The target is a CdiI immunity protein domain-containing protein from Pseudomonadota.

Target sequence: MMVPNTPLVFKRMCQNFGPDLGEFVSSWEDLSLLALHNLEISEARSLAPFIEDLLSGRYSDEDLKEFWWTMPVTTVFDSGNEVRRLLQQIREALTQPPYAEKR

Starting minibinder sequence: MEKDPTEFVSEIVRFAAENPDTTTKREIAKLLQKLILELLRAMMRSDDDEELEELEKELKELVQAYRVVYEFILKNDDEDGRKRARVPSGLLTD

Co-folded model of the target and the binder:
């Protein structure tokens, strides 16, 4: 069973996964920057609970791979481990300015 | 900057809209995302409010152009998302 009730904001983020990112993106950090760049801060913050659920341990690598293929993306990954890694990197980015409050 | 970002972006969007070739639209989208990434990196390094304001203006224009071009890619009925590119295992670093 796939992840139910995907937020529309998450699908908007997925649209930033345009064609052929692997040809020019060389780091997970850079990929997460591209993922979040067009979201308002409040929108990006709203992703955190959903991303935490995806990373909760309830989903196998295969579950995450299949989930990613249902999103509006044109860049995909060979394995669910890479989807998990992407989600971990986005979670990390959400703990940094501007998405976290300035401290 | 020797070129006006607004004029550059408008030319790219117009070219993409007038060209039916999906391969060309994909190349334009890729170029736009490369430029967006460069701007994002520059913004992360900057402490200058005036520079950040200029970079944000350029970023907004590029993001809008990317969205328009990507919508053309998604609206192509013959190309219903079947040309997905994989990121090979191990290509990305921390």
């Amino acid at each position: 069973m796939m992840v139910p009730n995907t937020p529309l904001v998450f699908k908007r983020m997925c649209q930033n996964f345009g064609p052929d990112l692997g040809e020019f993106v060389s780091s997970w950090e850079d990929l997460s920057l591209l993922a979040l760049h067009n979201l308002e801060i409040s929108e990006a913050r709203s992703l955190a609970p959903f991303i935490e659920d995806l990373l909760s341990g309830r989903y196998s690598d295969e579950d995450l791979k299949e989930f990613w293929w249902t999103m509006p993306v044109t860049t995909v990954f060979d394995s669910g481990n890479e989807v998990r890694r992407l989600l971990q990197q986005i979670r990390e980015a959400l703990t940094q300015p501007p998405y976290a409050e300035k401290r | 900057m020797e070129k006006d970002p607004t004029e550059f972006v408008s030319e790219i969007v117009r070219f993409a809209a007038e060209n039916p070739d999906t391969t060309t639209k994909r190349e334009i989208a890729k170029l736009l995302q490369k430029l967006i990434l460069e701007l994002l990196r520059a913004m992360m390094r900057s402490d200058d409010d005036e520079e950040l304001e200029e970079l944000e203006k350029e970023l907004k224009e590029l993001v809008q152009a990317y969205r328009v071009v990507y919508e053309f890619i998604l609206k192509n009925d013959d190309e219903d998302g079947r040309k997905r590119a994989r990121v090979p295992s191990g290509l990305l670093t921390d």

All structures and binding outcomes here are computational predictions, not measurements.

Y70R is predicted to impair binding. In the starting design, Y70 of helix 3 rests against the target's Q15, G18, P19 and T74, whereas arginine finds no stable partner. This largely uncharged patch probably suits a flat ring better than a flexible, charged chain.

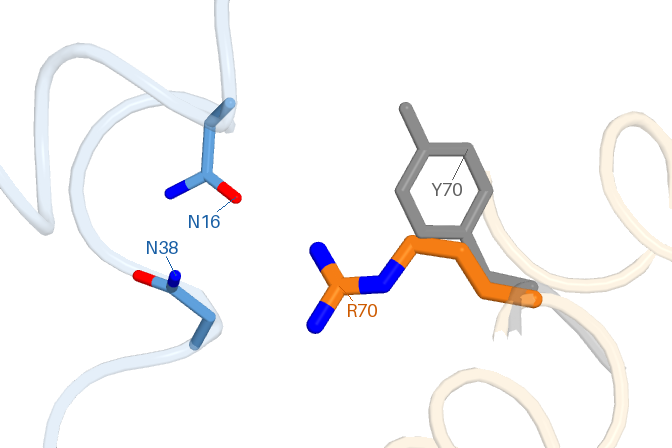
Y70R near target N16 and N38, with the old side chain in gray, the new one in orange and target residues in blue. Each close-up shows one of several predicted models, with close polar atoms joined by dashes; some don't hold up in repeat predictions, and the text doesn't count them.

I36T leaves predicted affinity about the same. The smaller threonine in helix 2 keeps the contact with target H37 but gives up L34 as the pose shifts, so isoleucine's full bulk seems dispensable. The parent sequence is retained.

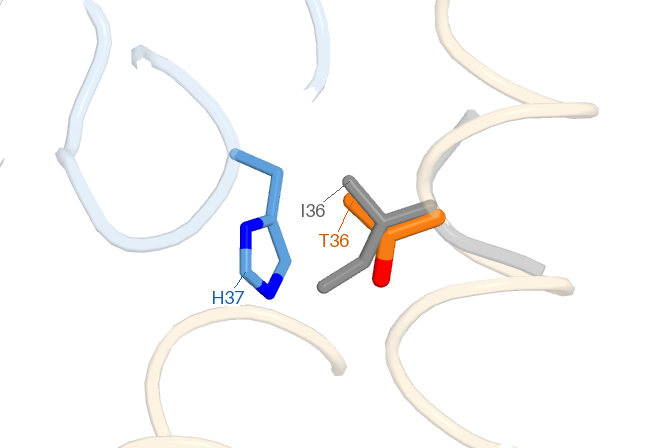
I36T beside target H37.

The L37N/L74Y candidate is expected to be a weaker binder. Binder residue 37 moves from target D30 and L34 to L33, while Y74 reaches target P19 in a shifted pose. A polar amide may be a poor match for the target's leucines, although neither substitution is tested alone.

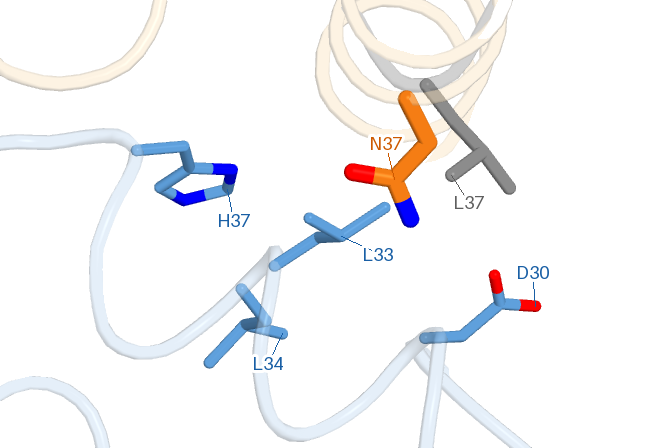
L37N with target D30, L33, L34 and H37.

Q33H/Y70F makes little difference to the prediction and is not kept. Histidine in helix 2 still touches target L21 and F24, but lies against N16 without glutamine's hydrogen bond to its backbone. F70 preserves tyrosine's contacts, suggesting that the ring matters more than the hydroxyl.

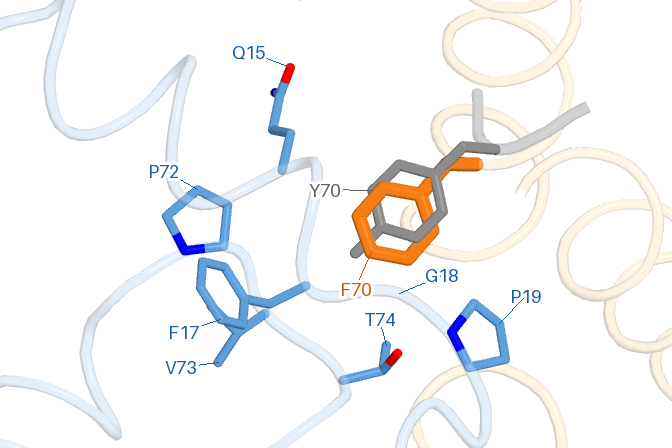
Y70F among target Q15, F17, G18, P19, P72, V73 and T74.

With L40E, predicted affinity decreases. Leucine in helix 2 sits against target L33 and H37, and glutamate retains only L33. Placing a carboxylate on this partly nonpolar surface is probably costly.

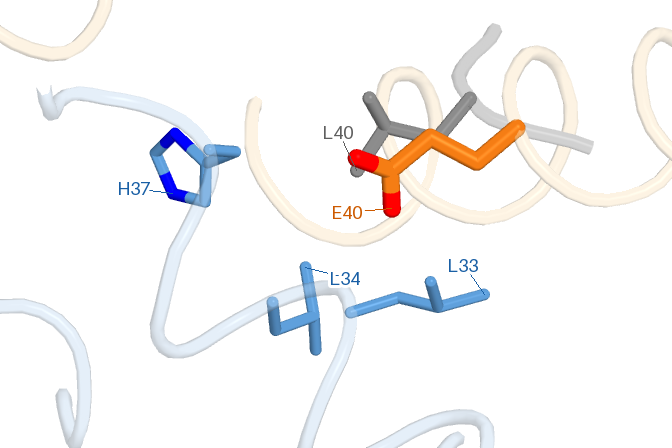
L40E facing target L33, L34 and H37.

L40F/P88I comes out far behind in the prediction. No reliable pose emerges, so the new contacts cannot be described. Phenylalanine may crowd the site that leucine fills beside target L33 and H37. Alternatively, replacing P88, which only grazes target D78 and E82, may alter the path of the binder's C-terminal loop.

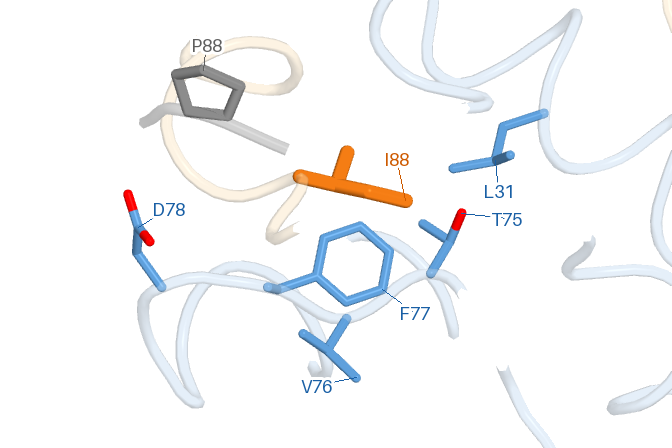
P88I laid onto the earlier pose, near target L31, T75, V76, F77 and D78.

R67G/L92K is inferior by the score. Glycine removes a positive charge near target R12, but may also destabilize helix 3. In the loop, L92 lies along target V25, S26, S27 and W28, whereas lysine only brushes W28 in a shifted pose. Either substitution could be responsible.

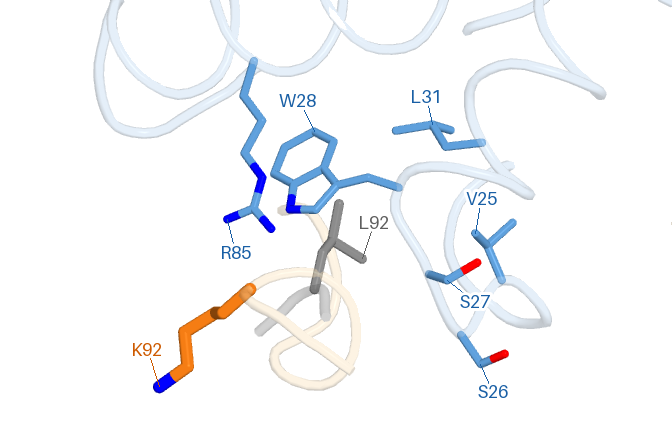
L92K near target V25, S26, S27, W28, L31 and R85.

Predicted affinity falls with Y66R. The helix 3 tyrosine hydrogen-bonds to the backbone of target Q15 and G18, while arginine makes no lasting contact. Binder Y70 also loses target Q15, so the ring at 66 may help seat this part of the helix.

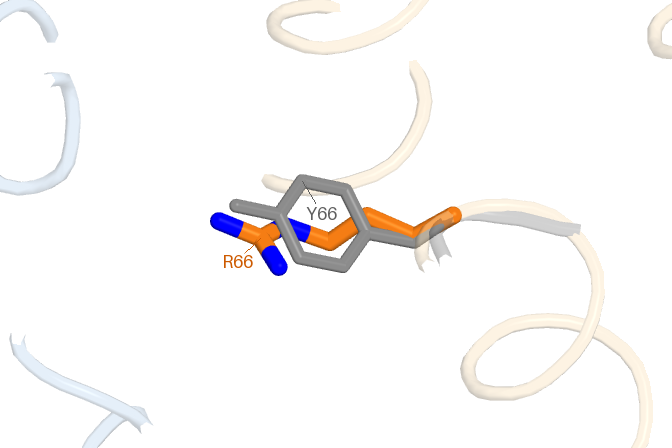
Y66R, with no target residue close enough to be drawn.

Q33M is predicted to improve binding and becomes the parent sequence. Glutamine touches target L21 and F24 and hydrogen-bonds to the N16 backbone. In a shifted pose, methionine instead lies against F24, L34 and H37, and binder A29 also reaches F24. A flexible, nonpolar chain appears to suit this hydrophobic cluster well enough to outweigh the lost hydrogen bond.

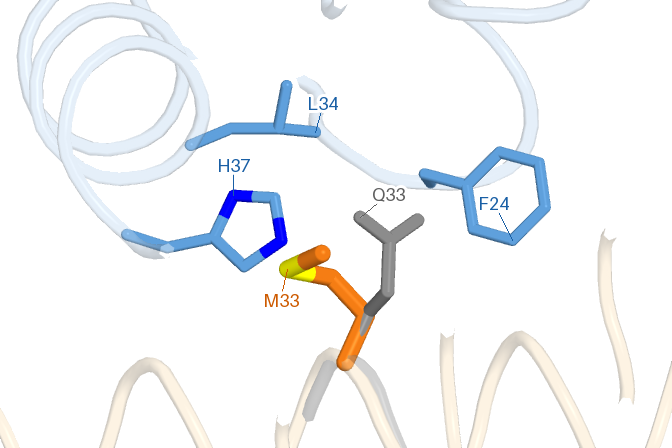
Q33M against target F24, L34 and H37.

K30I/D94I is about level with the parent sequence by the score and is set aside. In helix 2, isoleucine touches target E23 and F24 just as lysine does. At the C terminus, I94 gives up the salt bridge to target R85 and only skims that residue and W28. Neither charge seems essential, unless the effects cancel.

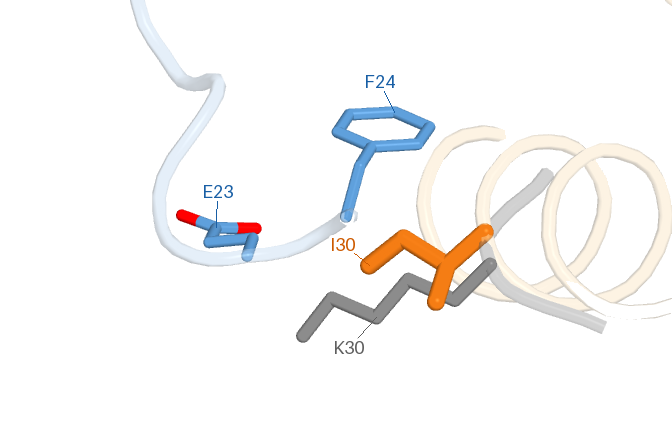
K30I beside target E23 and F24.

L59Q/S89E leaves predicted binding essentially unchanged and is not adopted. Q59 in helix 3 gains a hydrogen bond to the backbone of target H37, which leucine scarcely reaches. In the loop, E89 loses serine's backbone pairing with target V76 and its contact with F77. The gain may offset the loss.

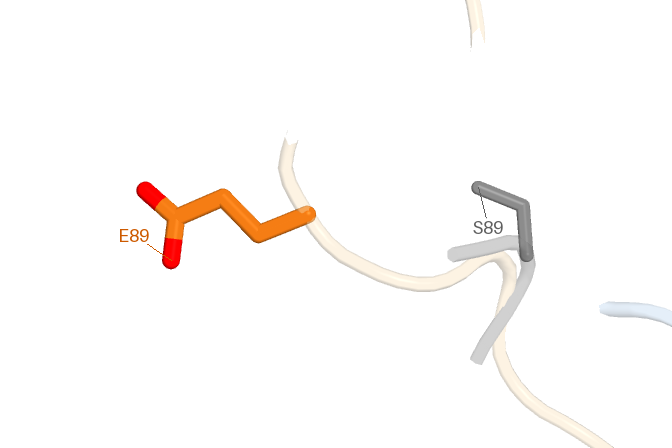
S89E, with no target residue close enough to be drawn.

The L52D/D77M candidate is expected to bind about as well as the parent sequence, which stays in place. Aspartate in helix 3 turns a glancing contact with target K102 into a salt bridge as the pose shifts, while loop residue 77 has no regular partner before or after. An ion pair near the target's terminus is probably too exposed to add much.

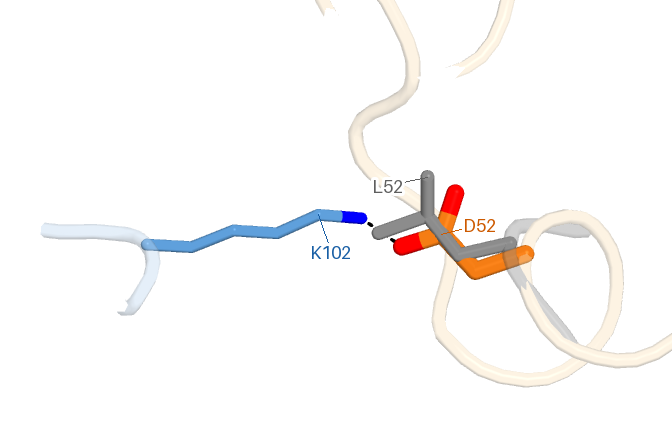
L52D with target K102.

I36Y/D47N is predicted to weaken binding. Tyrosine adds target L34 to isoleucine's contact with H37, but the pose shifts and binder L40 loses H37. Loop residue 47 remains at the fringe of target K102. The large ring may displace helix 2, which would fit the tolerance of threonine, though the lost charge could also contribute.

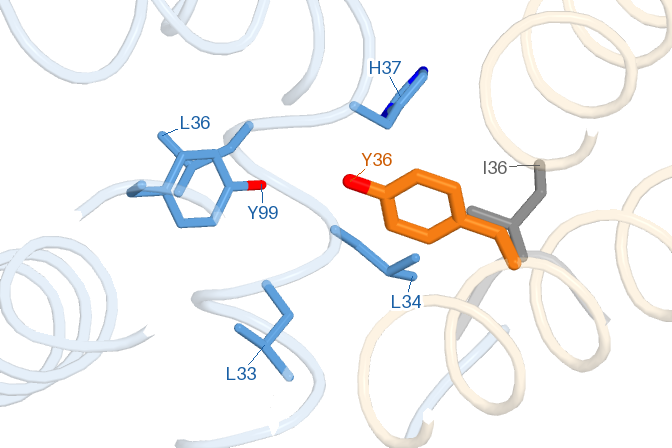
I36Y among target L33, L34, L36, H37 and Y99.

M44V comes out behind in the prediction. Methionine in helix 2 extends to target L33, A93 and Q96, whereas valine only grazes P97. The short, branched side chain apparently cannot span the gap, and it is also less favorable in a helix.

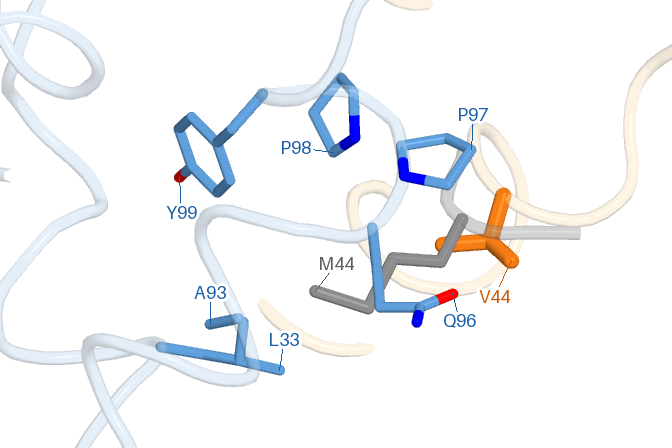
M44V near target L33, A93, Q96, P97, P98 and Y99.

For Y66K/R84K, predicted affinity decreases. In the current parent sequence Y66 rests on target F24, and lysine trades this for a contact and hydrogen bond with H37. Loop residue 84 has no consistent partner as arginine or lysine. Together with Y66R, this suggests a preference for a ring over a cationic chain at 66, although R84K is not isolated.

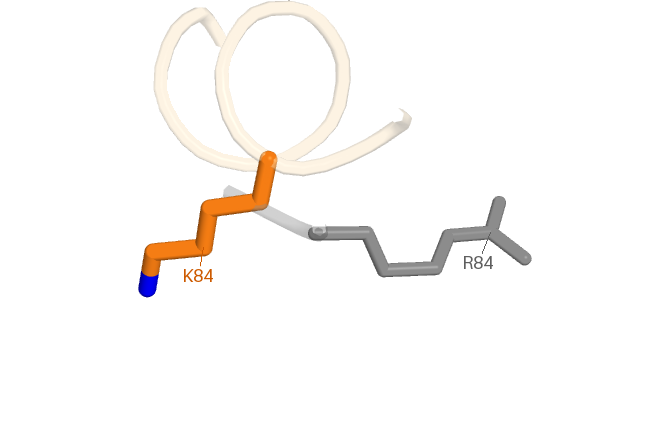
R84K, with no target residue close enough to be drawn.

D49P/D94E has no clear effect on predicted affinity and is not carried forward. Proline in helix 3 removes a salt bridge to target K102, while E94 preserves the one to target R85. Charge pairing with K102 again seems to matter little.

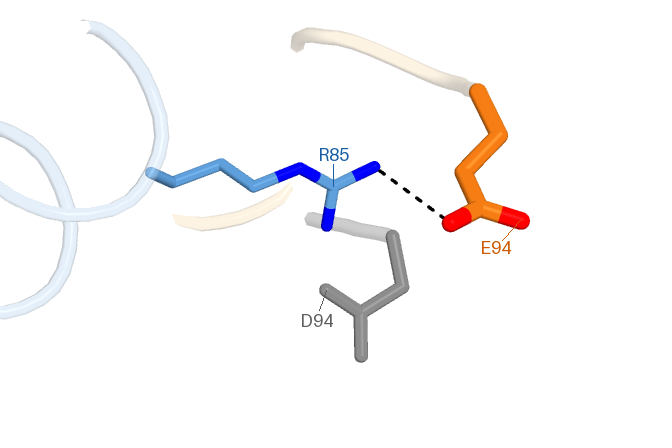
D94E beside target R85.

The A85K/P88F candidate is expected to be a stronger binder and replaces the parent sequence. Binder A85 has no stable contact, whereas lysine hydrogen-bonds to the backbone of target W69, M71 and V73 and lies against W69 and V76. Its amine probably engages backbone carbonyls, at a site otherwise used by binder R84 or R86. P88 only brushes target V76 and D78, but phenylalanine settles against L21, G22, T75 and F77 and pairs its backbone with V76, which proline, lacking an amide hydrogen, is less able to do. Binder R86 now pairs with the backbone of target T74 and V76. The substitutions plausibly anchor the loop together, and their shares cannot be separated.

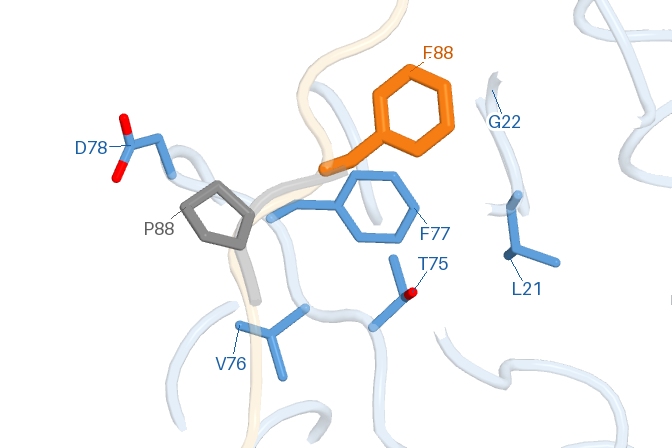
P88F among target L21, G22, T75, V76, F77 and D78.

The best design carries Q33M/A85K/P88F. It is far superior to the starting design by the score, and its interface is modelled with confidence.

Final sequence: MEKDPTEFVSEIVRFAAENPDTTTKREIAKLLMKLILELLRAMMRSDDDEELEELEKELKELVQAYRVVYEFILKNDDEDGRKRKRVFSGLLTD

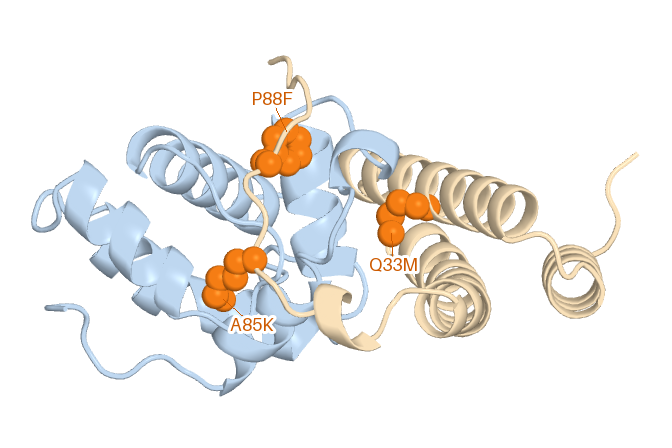
The final complex, with the target in pale blue, the binder in pale orange and side chains that differ from the start as orange spheres.

The predictions favor a binder that covers target F24, L33, L34 and H37 with a nonpolar helical face. This means methionine at 33, leucine at 40, probably leucine at 37, and a long side chain such as methionine at 44 to reach target Q96. Position 36 tolerates isoleucine or threonine, and helix 3 does best with aromatic rings at 66 and 70. In the loop, the predictions favor lysine at 85 together with phenylalanine at 88, backbone pairing with target T74 and V76, and probably leucine at 92 beside target W28.

They disfavor glutamate at 40, valine at 44 and arginine at 66 or 70. Tyrosine at 36, asparagine at 37, lysine at 66 or 92, and especially L40F/P88I also warrant caution, though these appear only in paired substitutions. Peripheral salt bridges to target R85 and K102 seem to contribute little to predicted affinity.